# Designing a minibinder for a Xanthocytophaga CAP domain

The surface this binder covers combines exposed strands, a short stretch of helix and the surrounding loops of a CAP domain-containing protein from Xanthocytophaga. A 90-residue minibinder meets it with its first helix, its third helix and a tail loop.

Target sequence: MFVANKMCIYSYLISGFVLTSFFMVGCQKEEKDVEDMRSMLTLVNTIRTAGCQCGSDWIPPAQELTWNDTLSIAADNHATDMSKREYFDHISPEGTSPIQRAQQVGYSGLYIGENIARGYSSMQRVIDDWKASESHCKTMMDTLYTEMGAGRSETYWVQEFGSR

Starting binder: MSKEEVEERIEFAIFLIERALKAAKELGEEEKVKDLKEKFKELKEKAEKASEKEELEEIFEELVKVLNELRYFFFKNYGQFTPEGFSKNQ

Structure prediction before any mutation:
Amino acid sequence: MFVANKMCIYSYLISGFVLTSFFMVGCQKEEKDVEDMRSMLTLVNTIRTAGCQCGSDWIPPAQELTWNDTLSIAADNHATDMSKREYFDHISPEGTSPIQRAQQVGYSGLYIGENIARGYSSMQRVIDDWKASESHCKTMMDTLYTEMGAGRSETYWVQEFGSR
Amino acid sequence: MSKEEVEERIEFAIFLIERALKAAKELGEEEKVKDLKEKFKELKEKAEKASEKEELEEIFEELVKVLNELRYFFFKNYGQFTPEGFSKNQ
Repeated sequence: MFVANKMCIYSYLISGFVLTSFFMVGCQKEEKDVEDMRSMLTLVNTIRTAGCQCGSDWIPPAQELTWNDTLSIAADNHATDMSKREYFDHISPEGTSPIQRAQQVGYSGLYIGENIARGYSSMQRVIDDWKASESHCKTMMDTLYTEMGAGRSETYWVQEFGSR
Repeated sequence: MSKEEVEERIEFAIFLIERALKAAKELGEEEKVKDLKEKFKELKEKAEKASEKEELEEIFEELVKVLNELRYFFFKNYGQFTPEGFSKNQ
């Protein structure tokens, strides 16, 4: 809801008291959740710029990705769907693929990659395990991608990578 | 889009499809994507002969369908992760 986003901005104007901790906790929670997912970009770019051993293949340094809000919406939608309907798959129960989901929220690129994980409460742990997995490492290192987004719901994590 | 932009998008789609078909071969999955490979060959040949923007746009749409089916195959069978590694269809 458009008004809800503005309420966080106005929390100081409404309260004026020590009770602003309620508003600050709420705003901090929303702000931290958004900033936490953008932290995924920083971790991925650290890996990309250093180069990475993906299984038996050394993958040399790749160009940094930029954050894409549309891919992040797709990632968040999929993570939420997987957690709420209790499944774990790139393909939804309706048969939708990562490409179709990105298209449904307005992404126009032709090339989409996706990493998913379940059972993690730490972003660093997810990144470390993706890095240690040959296929997921190669997805993060693919030089065709120029941008990414990420999402999380409970212990479910999704990265969406794209190229326009 | 200009005609030149359509042509550039076609070239990228062809590149992506060829990359996906190479990956399928390396994974031993070439037989499962055989029909897509044949459709791609037909579309690539059509793109080399086409000169009208509207025809190129139709070819592009068909190439995107082929690419999406190839990518669907890979997403369905690969790329899942749990603490124990891949959970399905490695």

Every structure and outcome here comes from computation, and none is a laboratory measurement. Each round makes one replacement in the working design, the best binder so far, and compares the result with it.

## Round 1

Does changing Leu16 to His leave predicted binding better or worse?

Prediction: Much worse. In the binder's first helix, Leu16 rests against target Tyr111. With histidine, no reliable complex emerges, suggesting that a polar ring substitutes poorly for this hydrophobic contact.

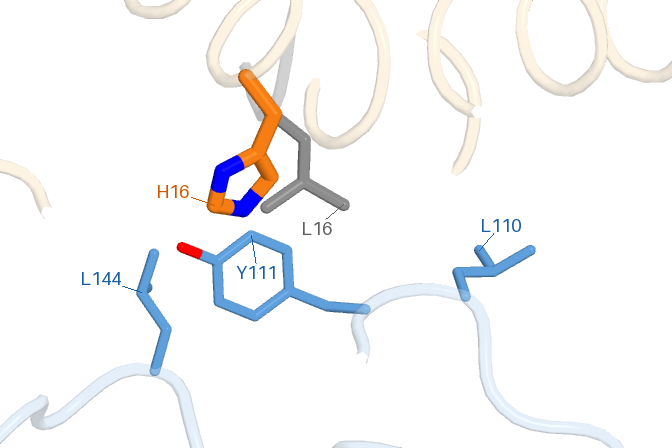
Leu16 to His near target Leu110, Tyr111 and Leu144, with the old side chain gray, the new one orange and target residues blue. In every panel, a dashed line is a polar contact in that particular model; the description keeps to bonds found in a majority of the models.

## Round 2

Is Arg19 to Tyr expected to let the binder engage the target more strongly?

Prediction: No, far less strongly. Arg19, in the first helix, hydrogen-bonds to target Tyr111, forms a salt bridge with Asp142 and touches Leu144. The variant's placement is uncertain, so the cause is unclear, though the large, rigid ring may fit badly.

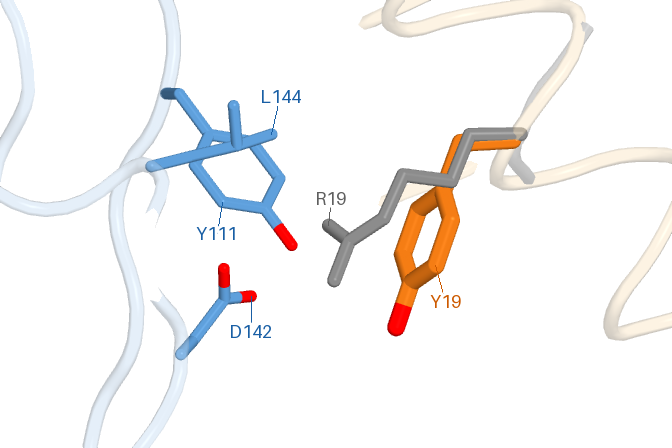
Arg19 to Tyr, overlaid on the earlier pose, near target Tyr111, Asp142 and Leu144.

## Round 3

What is the verdict on Arg9 to Leu?

Prediction: Highly detrimental. Arg9, also in the first helix, lies against target Leu110. Leucine looks a natural partner, yet gives no dependable binding arrangement. Arginine's reach or charge may matter here.

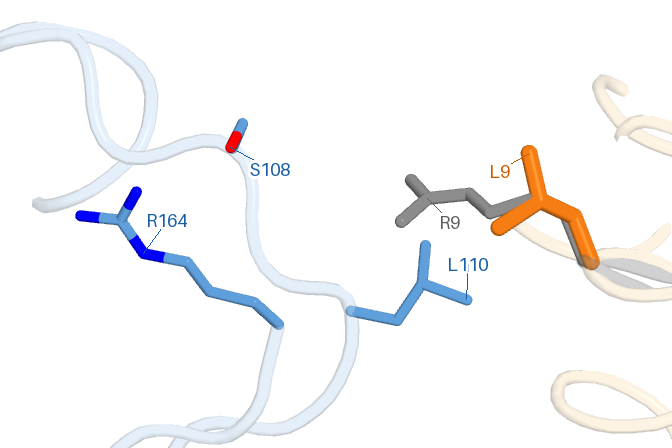
Arg9 to Leu, overlaid on the earlier pose, near target Ser108, Leu110 and Arg164.

## Round 4

How does Gln80 to Val affect modelled recognition of the target?

Prediction: Recognition suffers badly. Gln80, in the binder's tail, contacts target Asp89. The valine variant has no convincing pose, perhaps because a short, branched hydrocarbon cannot stand in for a flexible amide.

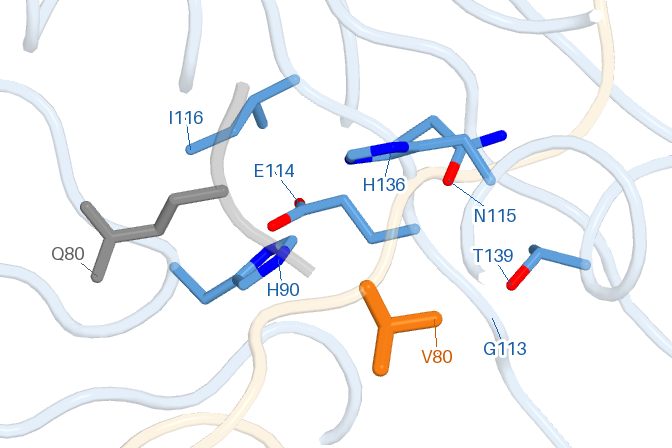
Gln80 to Val, overlaid on the earlier pose, near target His90, Glu114 and His136.

## Round 5

Say we change Gln80 to Leu. Gain, loss or no real change?

Prediction: A large loss. Leucine is closer to glutamine in size, but the complex is again unresolved. Restoring bulk does not appear to be enough at the position that meets target Asp89.

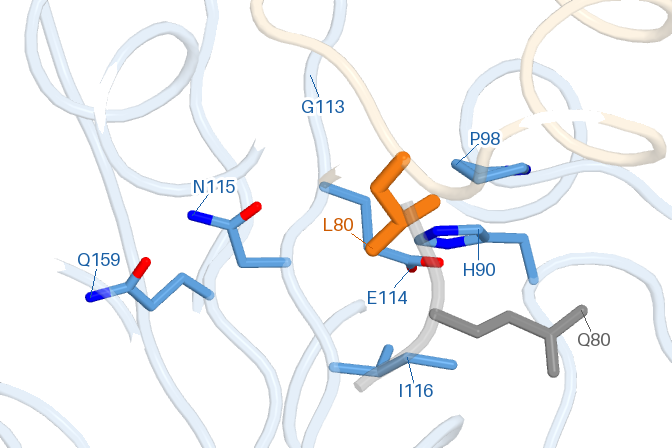
Gln80 to Leu, overlaid on the earlier pose, near target His90, Pro98 and Glu114.

## Round 6

What is the computed effect of Ala13 to Phe on binding?

Prediction: Strongly negative. Ala13, in the first helix, only grazes target Leu110. Phenylalanine yields no trustworthy complex, and may crowd either the interface or the binder's own helices.

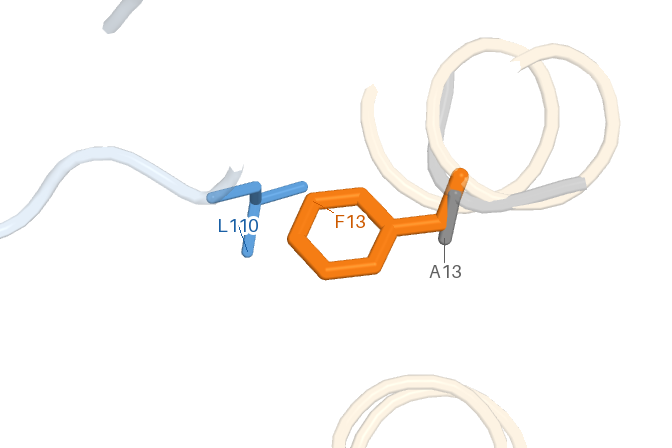
Ala13 to Phe, overlaid on the earlier pose, beside target Leu110.

## Round 7

Is the binder better or worse off with Leu16 changed to Tyr?

Prediction: Far worse. Tyrosine could in principle stack on target Tyr111, where leucine sits, but no credible pose results. Together with histidine, this suggests that polar rings suit the position poorly.

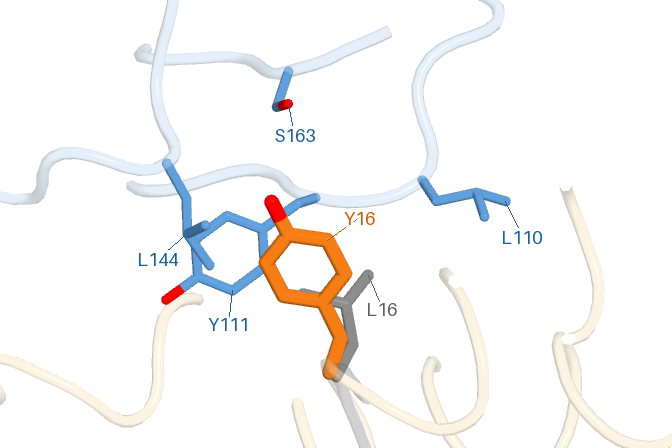
Leu16 to Tyr, overlaid on the earlier pose, near target Leu110, Tyr111 and Leu144.

## Round 8

Will Phe75 to Thr strengthen the modelled interaction?

Prediction: No, it weakens it. From the third helix, Phe75 spans target His90, Pro98, Ile99, Gly113 and Glu114. Threonine reaches only His90 and Ile91. The binder shifts, its Phe12 meeting target Tyr111 while its Arg71 leaves Ile99. The broad ring probably fills space that threonine cannot.

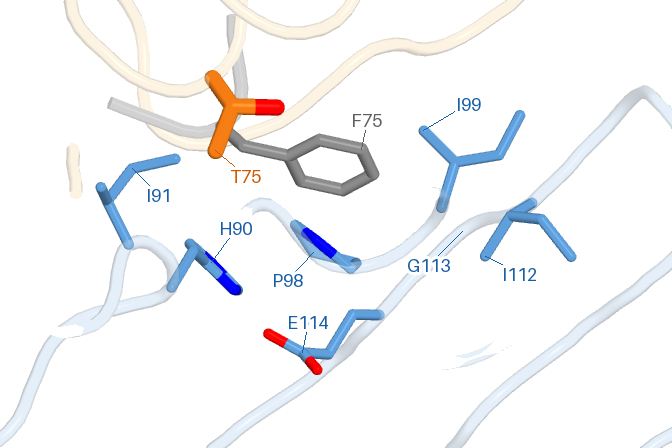
Phe75 to Thr among target His90, Ile91, Pro98, Ile99 and Glu114.

## Round 9

How should we judge Arg19 to His?

Prediction: Neutral, so the working design stands. Histidine keeps no consistent target contact, giving up arginine's links to Tyr111, Asp142 and Leu144. The salt bridge therefore looks dispensable, and tyrosine's setback more likely reflects its own shape than the missing charge.

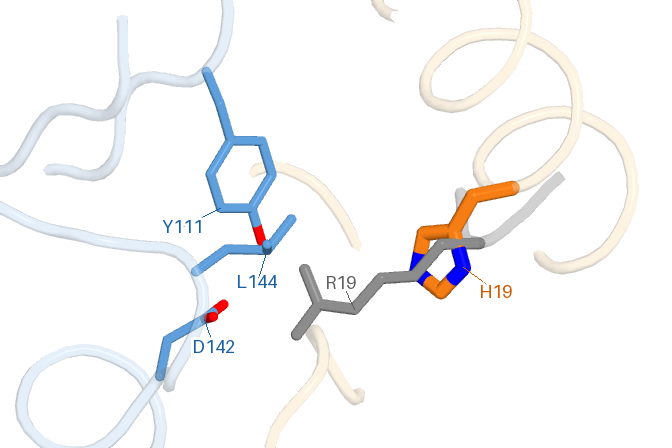
Arg19 to His near target Tyr111, Asp142 and Leu144.

## Round 10

What does Gln80 to Asp do to predicted recognition?

Prediction: Recognition deteriorates sharply, and the binder cannot be placed with confidence. Aspartate might repel target Asp89, but the uncharged replacements also fare badly. The shared cause may be losing glutamine's combination of length and neutral polarity.

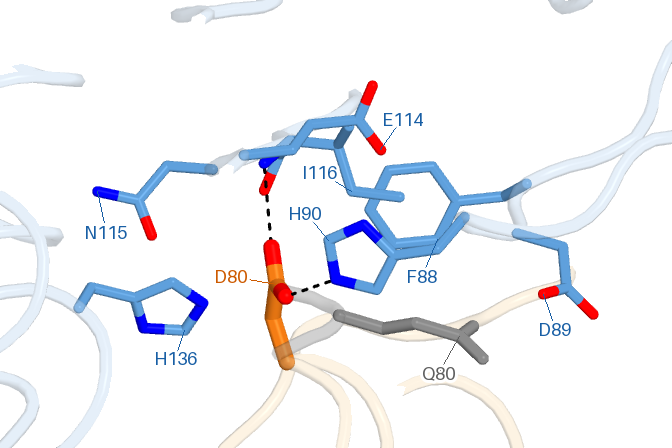
Gln80 to Asp, overlaid on the earlier pose, near target Asp89, His90 and Glu114.

## Round 11

Suppose we change Ala13 to Ile. Does computed binding gain, lose or hold steady?

Prediction: It loses heavily, with no well-defined complex. Isoleucine, like phenylalanine, adds bulk where alanine just brushes target Leu110, so the position probably has little room to spare.

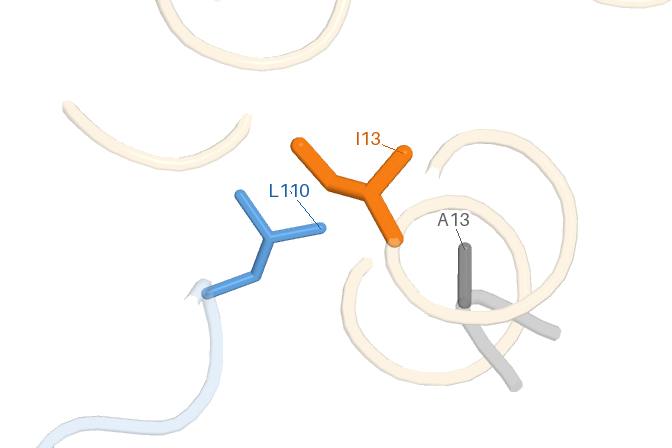
Ala13 to Ile, overlaid on the earlier pose, beside target Leu110.

## Round 12

What is the effect of Pro83 to Phe?

Prediction: Positive, and this becomes the working design. Pro83, in the tail, lies on target Gly119 and Tyr120, whereas phenylalanine finds no lasting partner. The pose shifts, bringing binder Leu67 onto target Leu110. The new side chain's contacts do not explain the gain; removing proline's backbone constraint may let the binder settle differently.

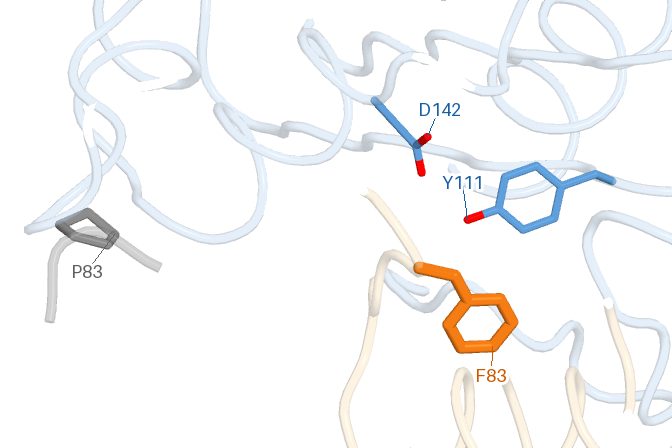
Pro83 to Phe near target Tyr111 and Asp142, with the old binder overlaid on the new pose.

## Round 13

Does Arg71 to Tyr make predicted binding better or worse?

Prediction: Much better, and it joins Phe83 in the working design. Arg71, in the third helix, touches target Ile99 and Tyr111 and hydrogen-bonds to the Ile112 backbone. Tyrosine nestles against Ile99 and Ile112 and hydrogen-bonds to the backbones of Leu110 and Ile112. A hydrophobic ring with a hydroxyl tip seems well matched to isoleucines beside an exposed strand.

The binder also shifts: its Arg9 meets target Ser108, its Phe12 meets Tyr111 and its Tyr72 meets Gly95, while its Phe15 leaves Leu144.

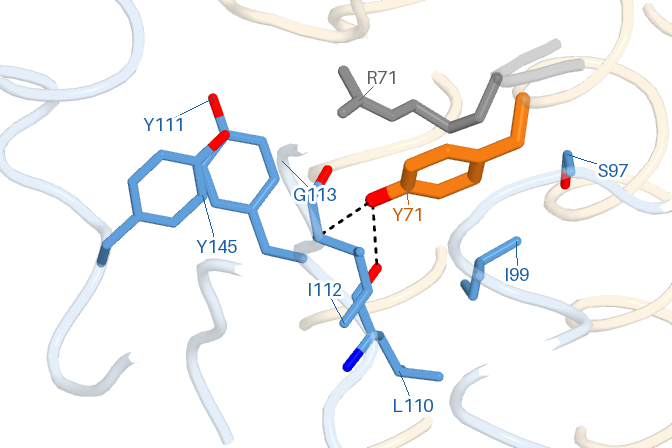
Arg71 to Tyr among target Ile99, Leu110, Tyr111 and Ile112.

## Round 14

Should Phe75 to Leu give stronger modelled engagement?

Prediction: No, much weaker. Phe75 now contacts target His90, Pro98 and Glu114; leucine trades Glu114 for Ile91. Binder Tyr71 loses its hydrogen bond to the Leu110 backbone, Gly79 loses its bond to His90, and Tyr72 leaves Gly95. New contacts from binder Phe12 to target Arg164 and from the Phe83 backbone to Tyr111 do not compensate. Hydrophobicity without a ring seems insufficient.

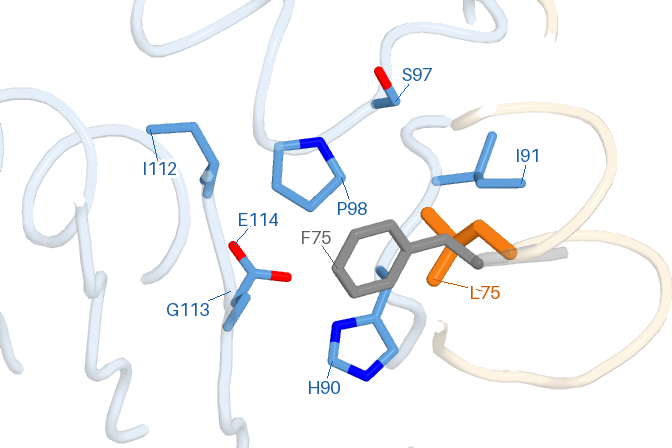
Phe75 to Leu among target His90, Ile91, Pro98 and Glu114.

## Round 15

And the verdict on Phe75 to Tyr?

Prediction: Neutral, so phenylalanine stays. Tyrosine keeps target His90 and Pro98, adds Ile91 and hydrogen-bonds to the Glu114 backbone. The aromatic ring appears to be what matters, with the hydroxyl bringing no clear benefit.

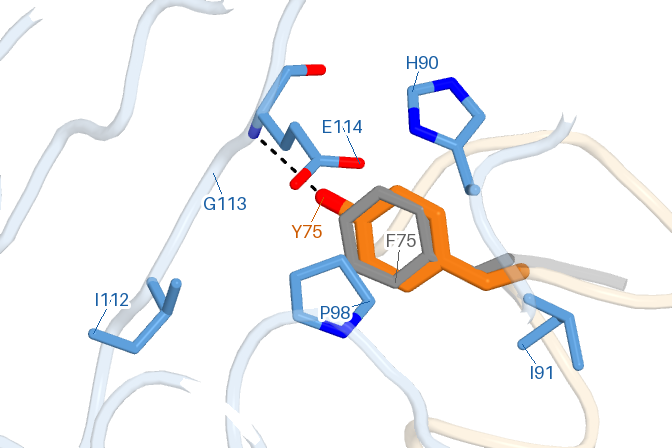
Phe75 to Tyr among target His90, Ile91, Pro98 and Glu114.

## Round 16

How is recognition expected to respond to Asn68 to Tyr?

Prediction: Recognition suffers. Asn68, in the third helix, touches target Gln100 and hydrogen-bonds to Gln103. Tyrosine contacts Ile99 and Gln100 but forfeits that bond. Elsewhere, binder Phe15 regains target Leu144 and the Phe83 backbone bonds to Tyr111, but binder Glu84 approaches the like-charged Asp142. The lost bond and this repulsion may outweigh the added packing.

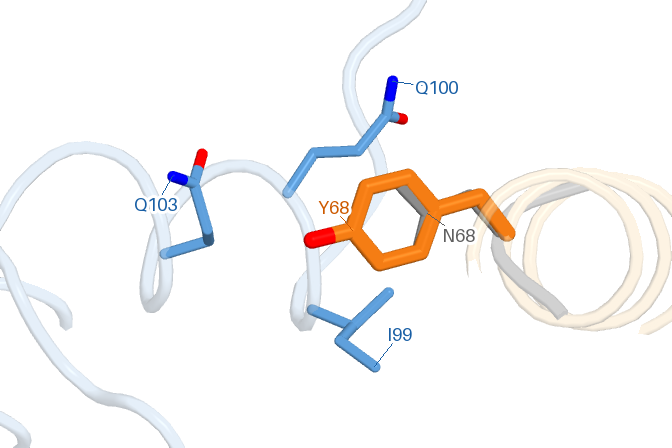
Asn68 to Tyr beside target Ile99, Gln100 and Gln103.

## The resulting design

The best design carries Pro83 to Phe and Arg71 to Tyr. Its interface is confidently modelled, and it is predicted to bind far better than the starting binder.

Final binder: MSKEEVEERIEFAIFLIERALKAAKELGEEEKVKDLKEKFKELKEKAEKASEKEELEEIFEELVKVLNELYYFFFKNYGQFTFEGFSKNQ

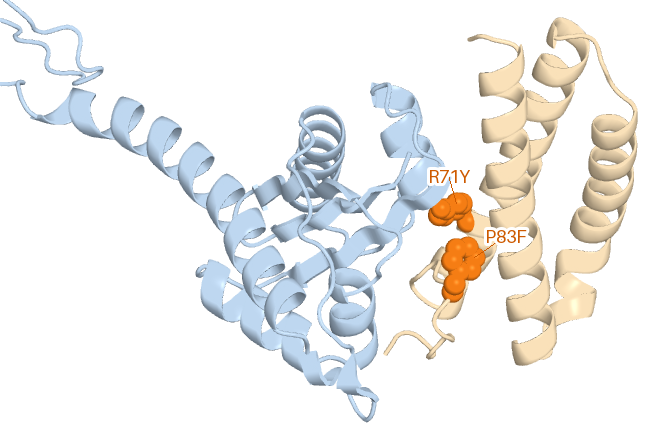
The whole final complex, with the target pale blue, the binder pale orange and the replaced side chains, Tyr71 and Phe83, as orange spheres.

## What this target wants

The predictions favor a binder that covers the target's Leu110–Ile112 strand. Binder Phe12, Leu16, Phe60 and Leu67 supply hydrophobic packing there, while Tyr71 combines packing on Ile99 and Ile112 with backbone hydrogen bonds. Position 75 needs an aromatic ring, Phe or Tyr, against target His90 and Pro98. In the final model, binder Phe83 rests on target Tyr111 and Leu144.

The predictions also favor keeping binder Asn68 opposite target Gln103, Arg9 near Ser108 and Gln80 in the tail. The starting salt bridge from binder Arg19 appears optional. They argue against bulk at binder position 13, polar rings at 16, tyrosine at 19 or 68, leucine at 9, non-aromatic side chains at 75, and Val, Leu or Asp at 80.